The target was a GFA family protein from Pseudomonadota.

Target sequence: MNGGCLCGYIRYHVSAAVLDAGYCHCRLCQKSSGAPVLAWATVATSAFAYTSGSPAVFHSSATAQREFCPHCGTQLVFRHSREPDWLDFTMASLDEPAQLPPQYHIWIQSRLAWLHLDDTLPQYADSGPDGIYSEINKKVLRR

Starting nanobody, numbered sequentially along its chain: EVQLVESGGGLVQAGGSLRLSCVASGIEPLSVIVAWYRQPPGNERDWVATIFVVGALYADSVKGRFTVSRDNAKNTLYLQMNSLEPEDTATYYCWDRINDIWGQGTLVTVSS

Modelled complex:
Amino acid sequence: MNGGCLCGYIRYHVSAAVLDAGYCHCRLCQKSSGAPVLAWATVATSAFAYTSGSPAVFHSSATAQREFCPHCGTQLVFRHSREPDWLDFTMASLDEPAQLPPQYHIWIQSRLAWLHLDDTLPQYADSGPDGIYSEINKKVLRR
Amino acid sequence: EVQLVESGGGLVQAGGSLRLSCVASGIEPLSVIVAWYRQPPGNERDWVATIFVVGALYADSVKGRFTVSRDNAKNTLYLQMNSLEPEDTATYYCWDRINDIWGQGTLVTVSS
């Protein structure tokens, strides 16, 4: 599978089948893309390579980074340093994005109410008990 | 509220096999992304395996010996452990990655 950014500066190749695909409704995905939801695909890190250009990097936390085209802004890759063996890439940045449709929704609690998706996919709210998790990251995400 | 309960741990000889189970209880089922971690005595938790919607990934130390699977009808995650080695001795935890929920763990002891 091949993909890239809008302007053609960044190209990538995926050499294995995706492990997973899903919709993320979190506030960070909404703000980083300007879209109401992002579709992500998951692959082993060893199966993904940039073949042309170099992404810009935004560190959205101490452990998370988002990679995008420095010229056109296309969002491409999400990496988490505590899960280095896989990454997520934006499904819509593929040359042929219809290969694996998303199979679930996460962060549905921050879904924009005017967005209506007519599917029966599993939906997950990330609403863990107050005070058990890092509340700073959860509060930022819910904004 | 969802609780995760691991079972199937115990004492086993080196070269033996065990199957661990992780059952979700409560209103919501296990999410589509679930993992096994282990904590060796006196050490930090280490990643073992993650099951995704279509595939699974394994830590290098367990590839070819361990297999993760799930039964959605029983709301259960499994870890099949073959060719066990003394270094596999640990408390094994299941983790619902999407909901960020951990089980309480099950102890596996592999004797030489």

All structures and outcomes described here were computed, and none was measured experimentally.

## Mutant 1: V32L

The CDR1 edit V32L was predicted to weaken binding, so the starting design remained the current lead. Val32 had rested against the target's Tyr104 and Tyr124, with a backbone hydrogen bond to the latter. The longer leucine kept only Tyr104. Losing Tyr124 probably outweighed gains elsewhere, where the binder's Ile33 reached target Tyr104 and its Val53 formed a backbone hydrogen bond with target Leu19.

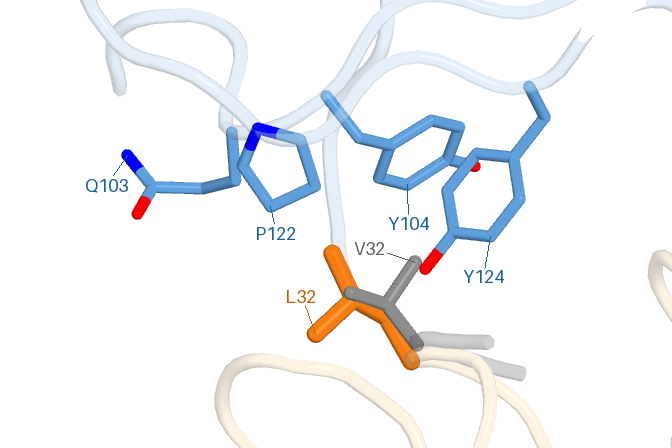
V32L, with the old side chain in gray, the new one in orange, and target residues Gln103, Tyr104, Pro122 and Tyr124 in blue. Each close-up shows one of several predicted models, with close polar atoms joined by dashes; the discussion ignores those that don't recur across predictions.

## Mutant 2: R97K

R97K, in CDR3, caused a large predicted loss and was discarded. Arg97 had formed a salt bridge with target Glu83, and the mutant could not be placed reliably on the target. Lysine preserves the positive charge, so the reach or broad hydrogen-bonding head of arginine may have mattered in this setting.

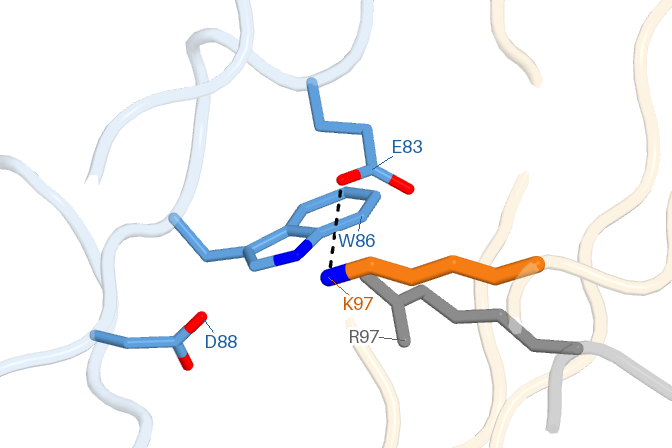
R97K beside target residues Glu83, Trp86 and Asp88.

## Mutant 3: G55D

Predicted affinity decreased sharply with G55D, and glycine was retained. This CDR2 residue had shared a main-chain hydrogen bond with target Leu19, whereas the mutant gave no dependable complex. Aspartate may have restricted the loop's conformation or brought a charge too close to the hydrophobic leucine.

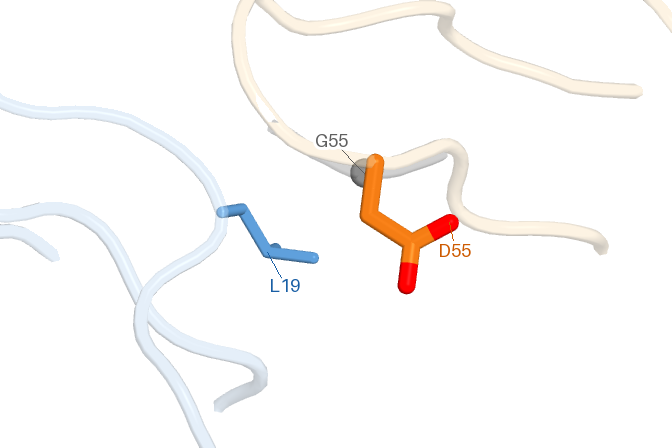
G55D next to the target's Leu19.

## Mutant 4: S31G

S31G ranked lower than the current lead and was dropped. Ser31 in CDR1 had lain against target Tyr124, which glycine only grazed. In CDR2, a backbone hydrogen bond to target Leu19 also passed from Gly55 to Val53. The lost side-chain contact and a more flexible CDR1 were both plausible causes.

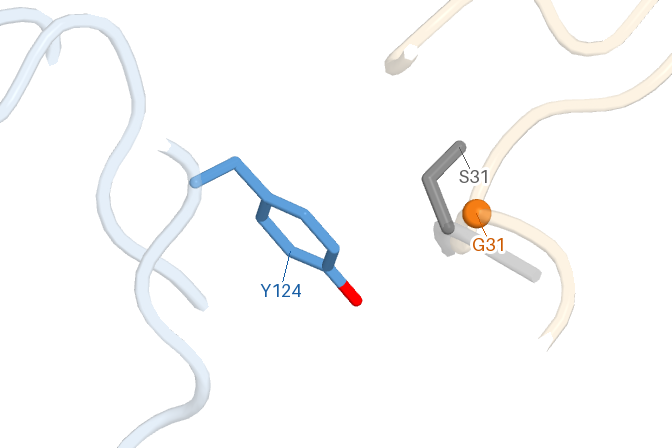
S31G shown with target Tyr124.

## Mutant 5: S31D+F52W+A56L+I101L

S31D+F52W+A56L+I101L was predicted to impair binding severely and was rejected. No trustworthy binding mode emerged. Phe52 in CDR2 had fitted against the target's Leu19, Asp20, Thr42 and Trp86, where tryptophan may have been too bulky. However, the mutant also put a charge at position 31, beside target Tyr124, and enlarged Ala56 near target Leu19, so no single edit could be blamed. The binder's Ile101 had made no lasting contact.

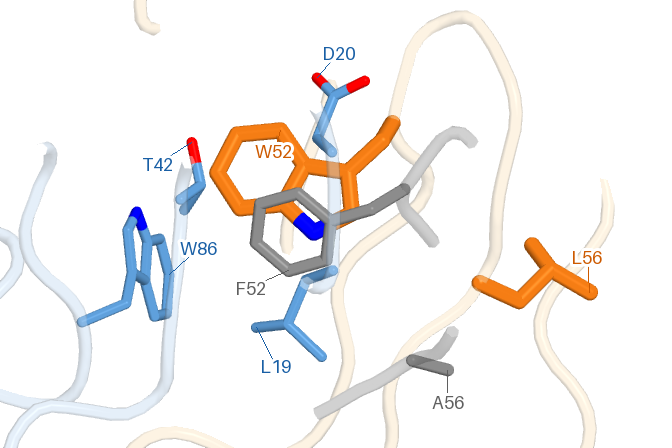
F52W+A56L with target residues Leu19, Asp20, Thr42 and Trp86.

## Mutant 6: V53K

V53K produced a predicted loss, leaving the current lead unchanged. Val53 in CDR2 had nestled against the target's Asp20, Gln103 and Tyr104. Lysine lost Tyr104 and merely brushed Leu19, Asp20 and Gln103, while the binder's Gly55 lost its backbone bond to Leu19. No salt bridge formed despite the nearby aspartate, suggesting that compact packing suited this site better than a long, charged side chain.

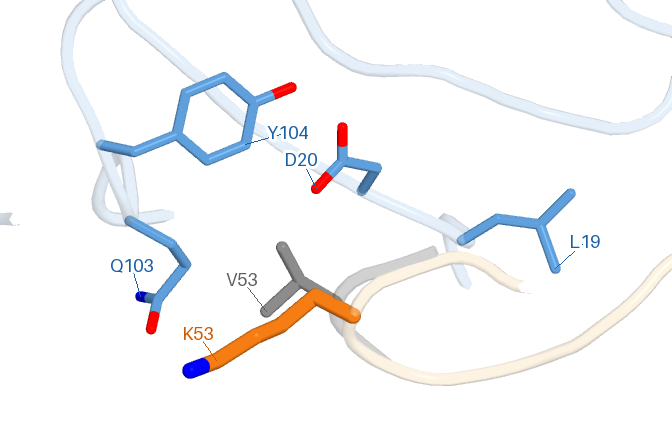
V53K among target residues Leu19, Asp20, Gln103 and Tyr104.

## Mutant 7: I33P

I33P ranked far lower and was not kept. Ile33 in CDR1 had contacted target Asp20, but with proline the binder's position became uncertain. Proline lacks an amide hydrogen and constrains the backbone, so it may have distorted this end of the loop.

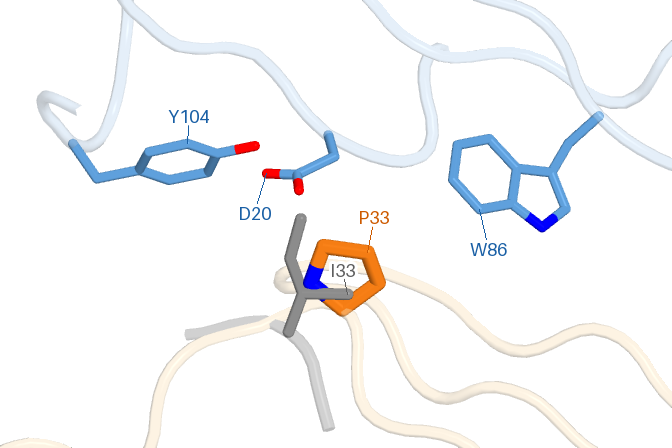
I33P near the target's Asp20, Trp86 and Tyr104.

## Mutant 8: L57Y

The CDR2 edit L57Y was predicted to weaken binding greatly and was set aside. Leu57 had occupied a hydrophobic patch formed by the target's Leu19, Ala44 and Trp86. The mutant yielded no reliable structure of the complex, perhaps because a rigid ring with a polar tip could not fit where leucine had.

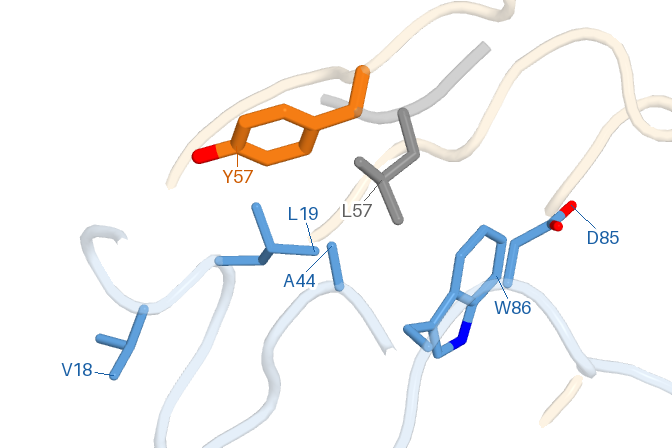
L57Y with target residues Val18, Leu19, Ala44, Asp85 and Trp86.

## Mutant 9: F52E+L57R+N99S+D100F

A large predicted loss followed F52E+L57R+N99S+D100F, and the current lead stood. The mutant had no well-defined placement. Phe52 and Leu57 had both covered the target's Leu19 and Trp86, and burying charges there would probably be costly. In CDR3, Asn99 had only skimmed target Tyr124 and Asp126, and Asp100 had no stable partner. The CDR2 edits were therefore the likelier cause, although neither was isolated.

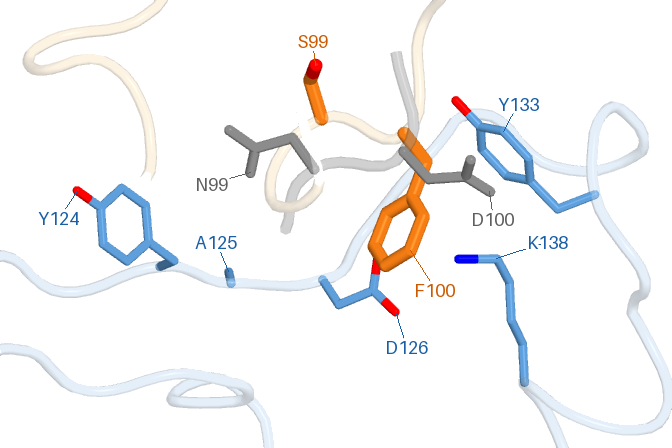
N99S+D100F, laid onto the earlier design's pose, with target residues Tyr124, Ala125, Asp126, Tyr133 and Lys138.

## Mutant 10: F52N+V53H+V54Y+D100F

F52N+V53H+V54Y+D100F decreased predicted affinity steeply and was discarded. Binder residues 52 to 54 had spanned the target surface from Trp86 across Leu19 and Asp20 to Tyr104, with Val54 bonded to the Leu19 backbone. Exchanging phenylalanine for a small polar residue and both valines for rings may have disrupted that fit, but no credible complex was available to separate these effects from that of D100F.

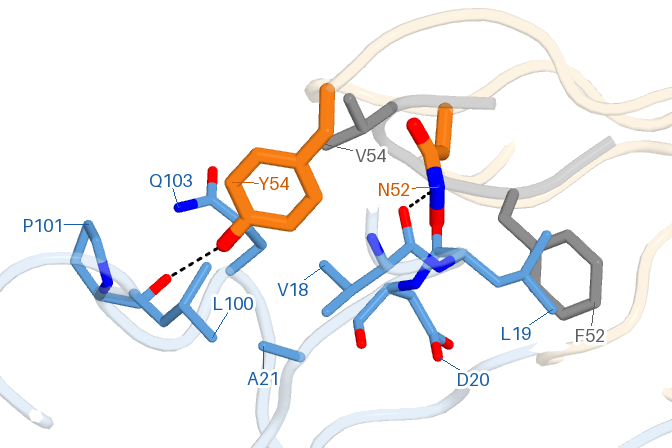
F52N+V54Y near target residues including Val18, Leu19, Asp20 and Gln103.

## Mutant 11: N99K

N99K was predicted to strengthen binding, and this mutant became the current lead. Asn99 in CDR3 had made glancing contact with target Tyr124 and Asp126, and lysine touched Tyr124 and Ser127 just as lightly. These contacts did not explain the gain. Longer-range attraction to the acidic Asp126 was possible, but no salt bridge appeared.

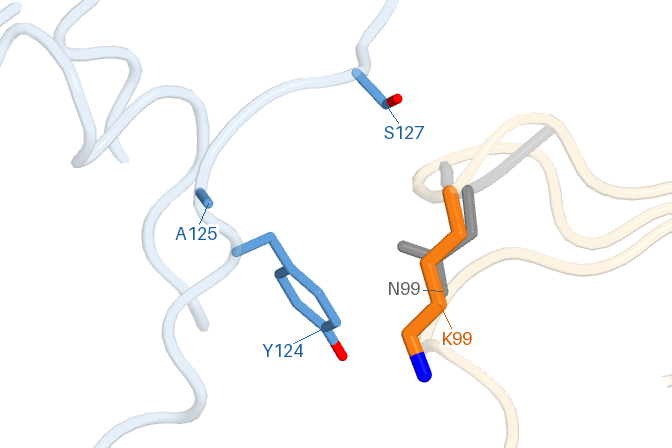
N99K beside the target's Tyr124, Ala125 and Ser127.

## Mutant 12: S31M+L57N+W95Q+I98L

S31M+L57N+W95Q+I98L ranked far lower than the current lead and was abandoned. Its binding geometry was unresolved. Polar amides replaced Leu57, on the target's Leu19, Ala44 and Trp86, and Trp95 in CDR3, on target Ile132, probably sacrificing hydrophobic contact. The remaining edits reshaped Ser31 and Ile98, which had both met target Tyr124, so the loss could not be assigned to one position.

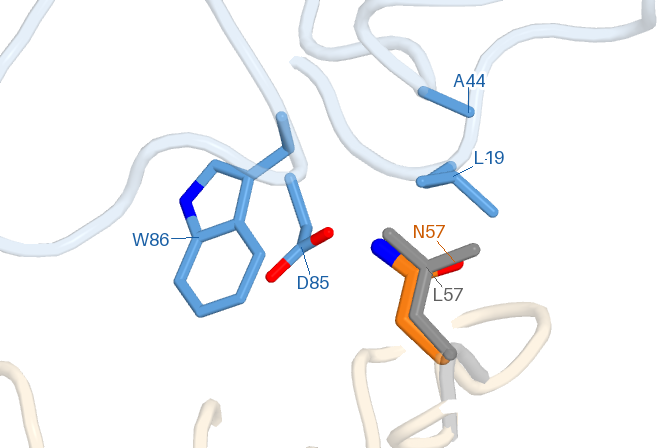
L57N, superimposed on the earlier design's pose, with target residues Leu19, Ala44, Asp85 and Trp86.

## Mutant 13: T50V+F52N+R97K+D100L

T50V+F52N+R97K+D100L was predicted to impair binding and was not adopted. The binder shifted on the target. Lys97 formed a salt bridge with target Asp20 in place of Glu83 and hydrogen-bonded to Thr42 and Tyr104. Leu100 extended that position's contact from target Ile132 to Gly128, Pro129 and Tyr133.

Meanwhile, positions 50 and 52 both left target Trp86: Val50 lay against target Leu19, and Asn52 hydrogen-bonded to its backbone. The binder's Trp47 also lost target Asp85, and its Val53 lost Asp20 and Tyr104. The new interactions apparently did not repay the lost packing. Still, the predicted loss was smaller than with R97K alone, suggesting that the cost of lysine depended on the accompanying edits.

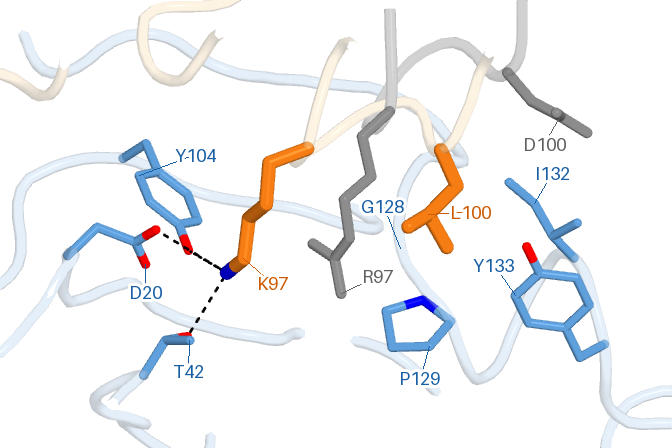
R97K+D100L with target residues Asp20, Thr42, Tyr104, Gly128, Pro129, Ile132 and Tyr133.

## Mutant 14: I98F

Predicted affinity increased with I98F, which joined N99K in the current lead. Ile98 in CDR3 had contacted the target's Ile106 and Tyr124. Phenylalanine kept both, reached Tyr104 and Ser127, and added a backbone hydrogen bond to Ser127. The binder's Ile33 also met target Tyr104. The larger ring probably filled this aromatic, largely hydrophobic surface more completely.

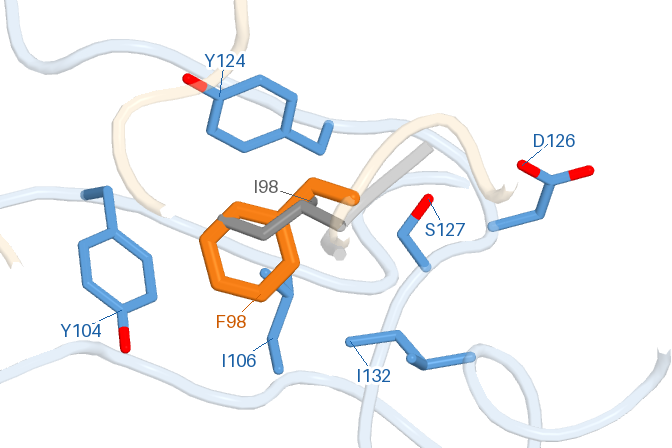
I98F among target residues Tyr104, Ile106, Tyr124, Asp126, Ser127 and Ile132.

## Mutant 15: I33Y+T50I+V53Y+R97L

I33Y+T50I+V53Y+R97L brought a large predicted loss and was rejected. The complex could not be modelled with confidence. Leucine could not preserve the salt bridge from Arg97 to target Glu83, and tyrosines at 33 and 53 may have crowded target Tyr104, which both smaller residues had touched. T50I also altered a residue lying on target Trp86. Any of these could have contributed.

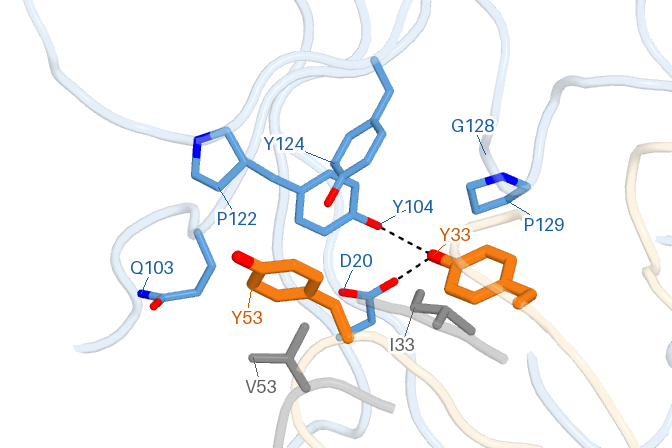
I33Y+V53Y near target residues including Asp20, Gln103, Tyr104 and Tyr124.

## Mutant 16: V32P

V32P was predicted to weaken binding, so the current lead was unchanged. Proline preserved valine's contacts with target Tyr104 and Tyr124 but lost the backbone hydrogen bond to Tyr124. The binder's Ile33 also left Tyr104, while its Arg97 gained target Pro129. V32L had lost the same hydrogen bond, suggesting that it contributed to predicted affinity.

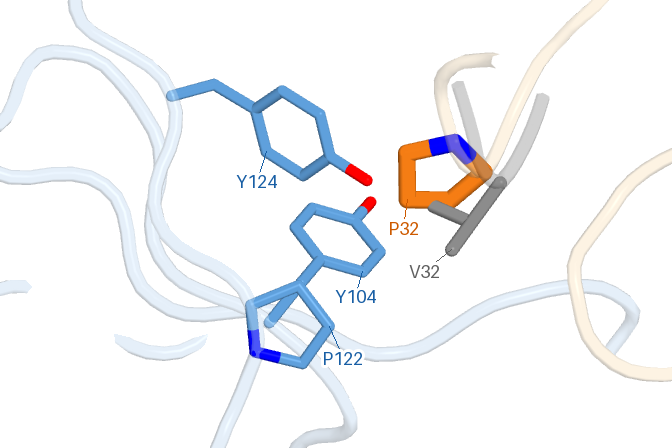
V32P beside the target's Tyr104, Pro122 and Tyr124.

## Mutant 17: V32P+V53P+V54L+A56I

V32P+V53P+V54L+A56I was predicted to improve binding, and all four edits were carried forward. Leu54 kept valine's packing and backbone bond with target Leu19 and extended to Val18 and Asp20. Pro53 retained target Tyr104 and exchanged Gln103 for Asp20, giving up the bond that Val53 had by then made to the Leu19 backbone. Ile56, like alanine, hardly reached Leu19.

In CDR1, Pro32 touched only target Tyr124, without the hydrogen bond, while Ser31 and Ile33 lost target Tyr124 and Tyr104, respectively. Because V32P alone had ranked lower, the CDR2 edits probably supplied the gain together, perhaps through broader packing and a stiffer loop.

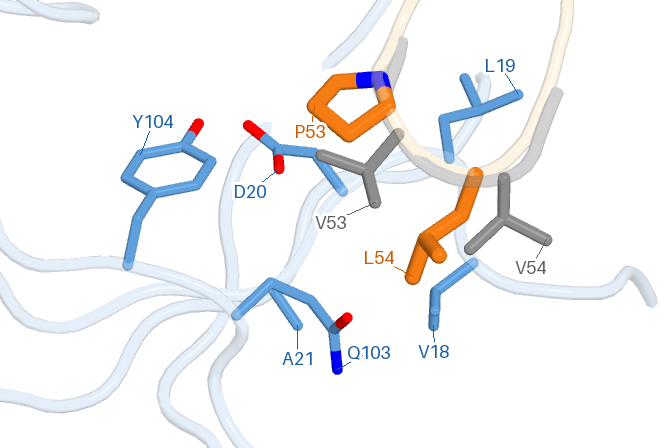
V53P+V54L with target residues Val18, Leu19, Asp20, Ala21, Gln103 and Tyr104.

## The final design and the target's preferences

The best design carried V32P+V53P+V54L+A56I+I98F+N99K. It ranked far higher than the starting nanobody, and its interface was predicted with confidence.

Final sequence: EVQLVESGGGLVQAGGSLRLSCVASGIEPLSPIVAWYRQPPGNERDWVATIFPLGILYADSVKGRFTVSRDNAKNTLYLQMNSLEPEDTATYYCWDRFKDIWGQGTLVTVSS

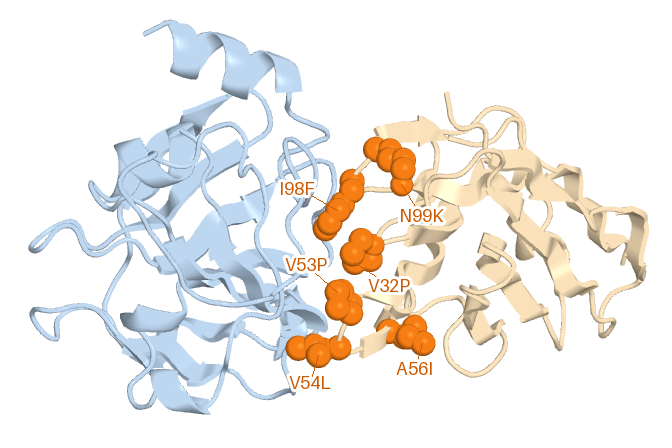
The final complex, with the target in pale blue, the binder in pale orange and side chains that differ from the start as orange spheres.

The predictions favored close, mostly hydrophobic coverage of the target's Leu19, Ala44 and Trp86, provided by the binder's Phe52 and Leu57 with Thr50 and framework Trp47. Alongside these, they favored a compact nonpolar residue at 53 and an aliphatic residue at 54 whose backbone bonded to target Leu19. In CDR3, they preferred arginine at 97 opposite target Glu83, an aromatic ring at 98 against target Tyr104, Ile106 and Tyr124, and lysine at 99, for reasons the contacts left unclear.

The predictions disfavored lysine at binder position 53, aspartate at 55, tyrosine at 57, glycine at 31 and proline at 33. Every mutant that replaced Phe52, Leu57 or Arg97 ranked lower, although Phe52 was changed only in combinations. Valine was preferred at 32 when that position was edited alone, and proline was accepted there only together with the remodelled CDR2.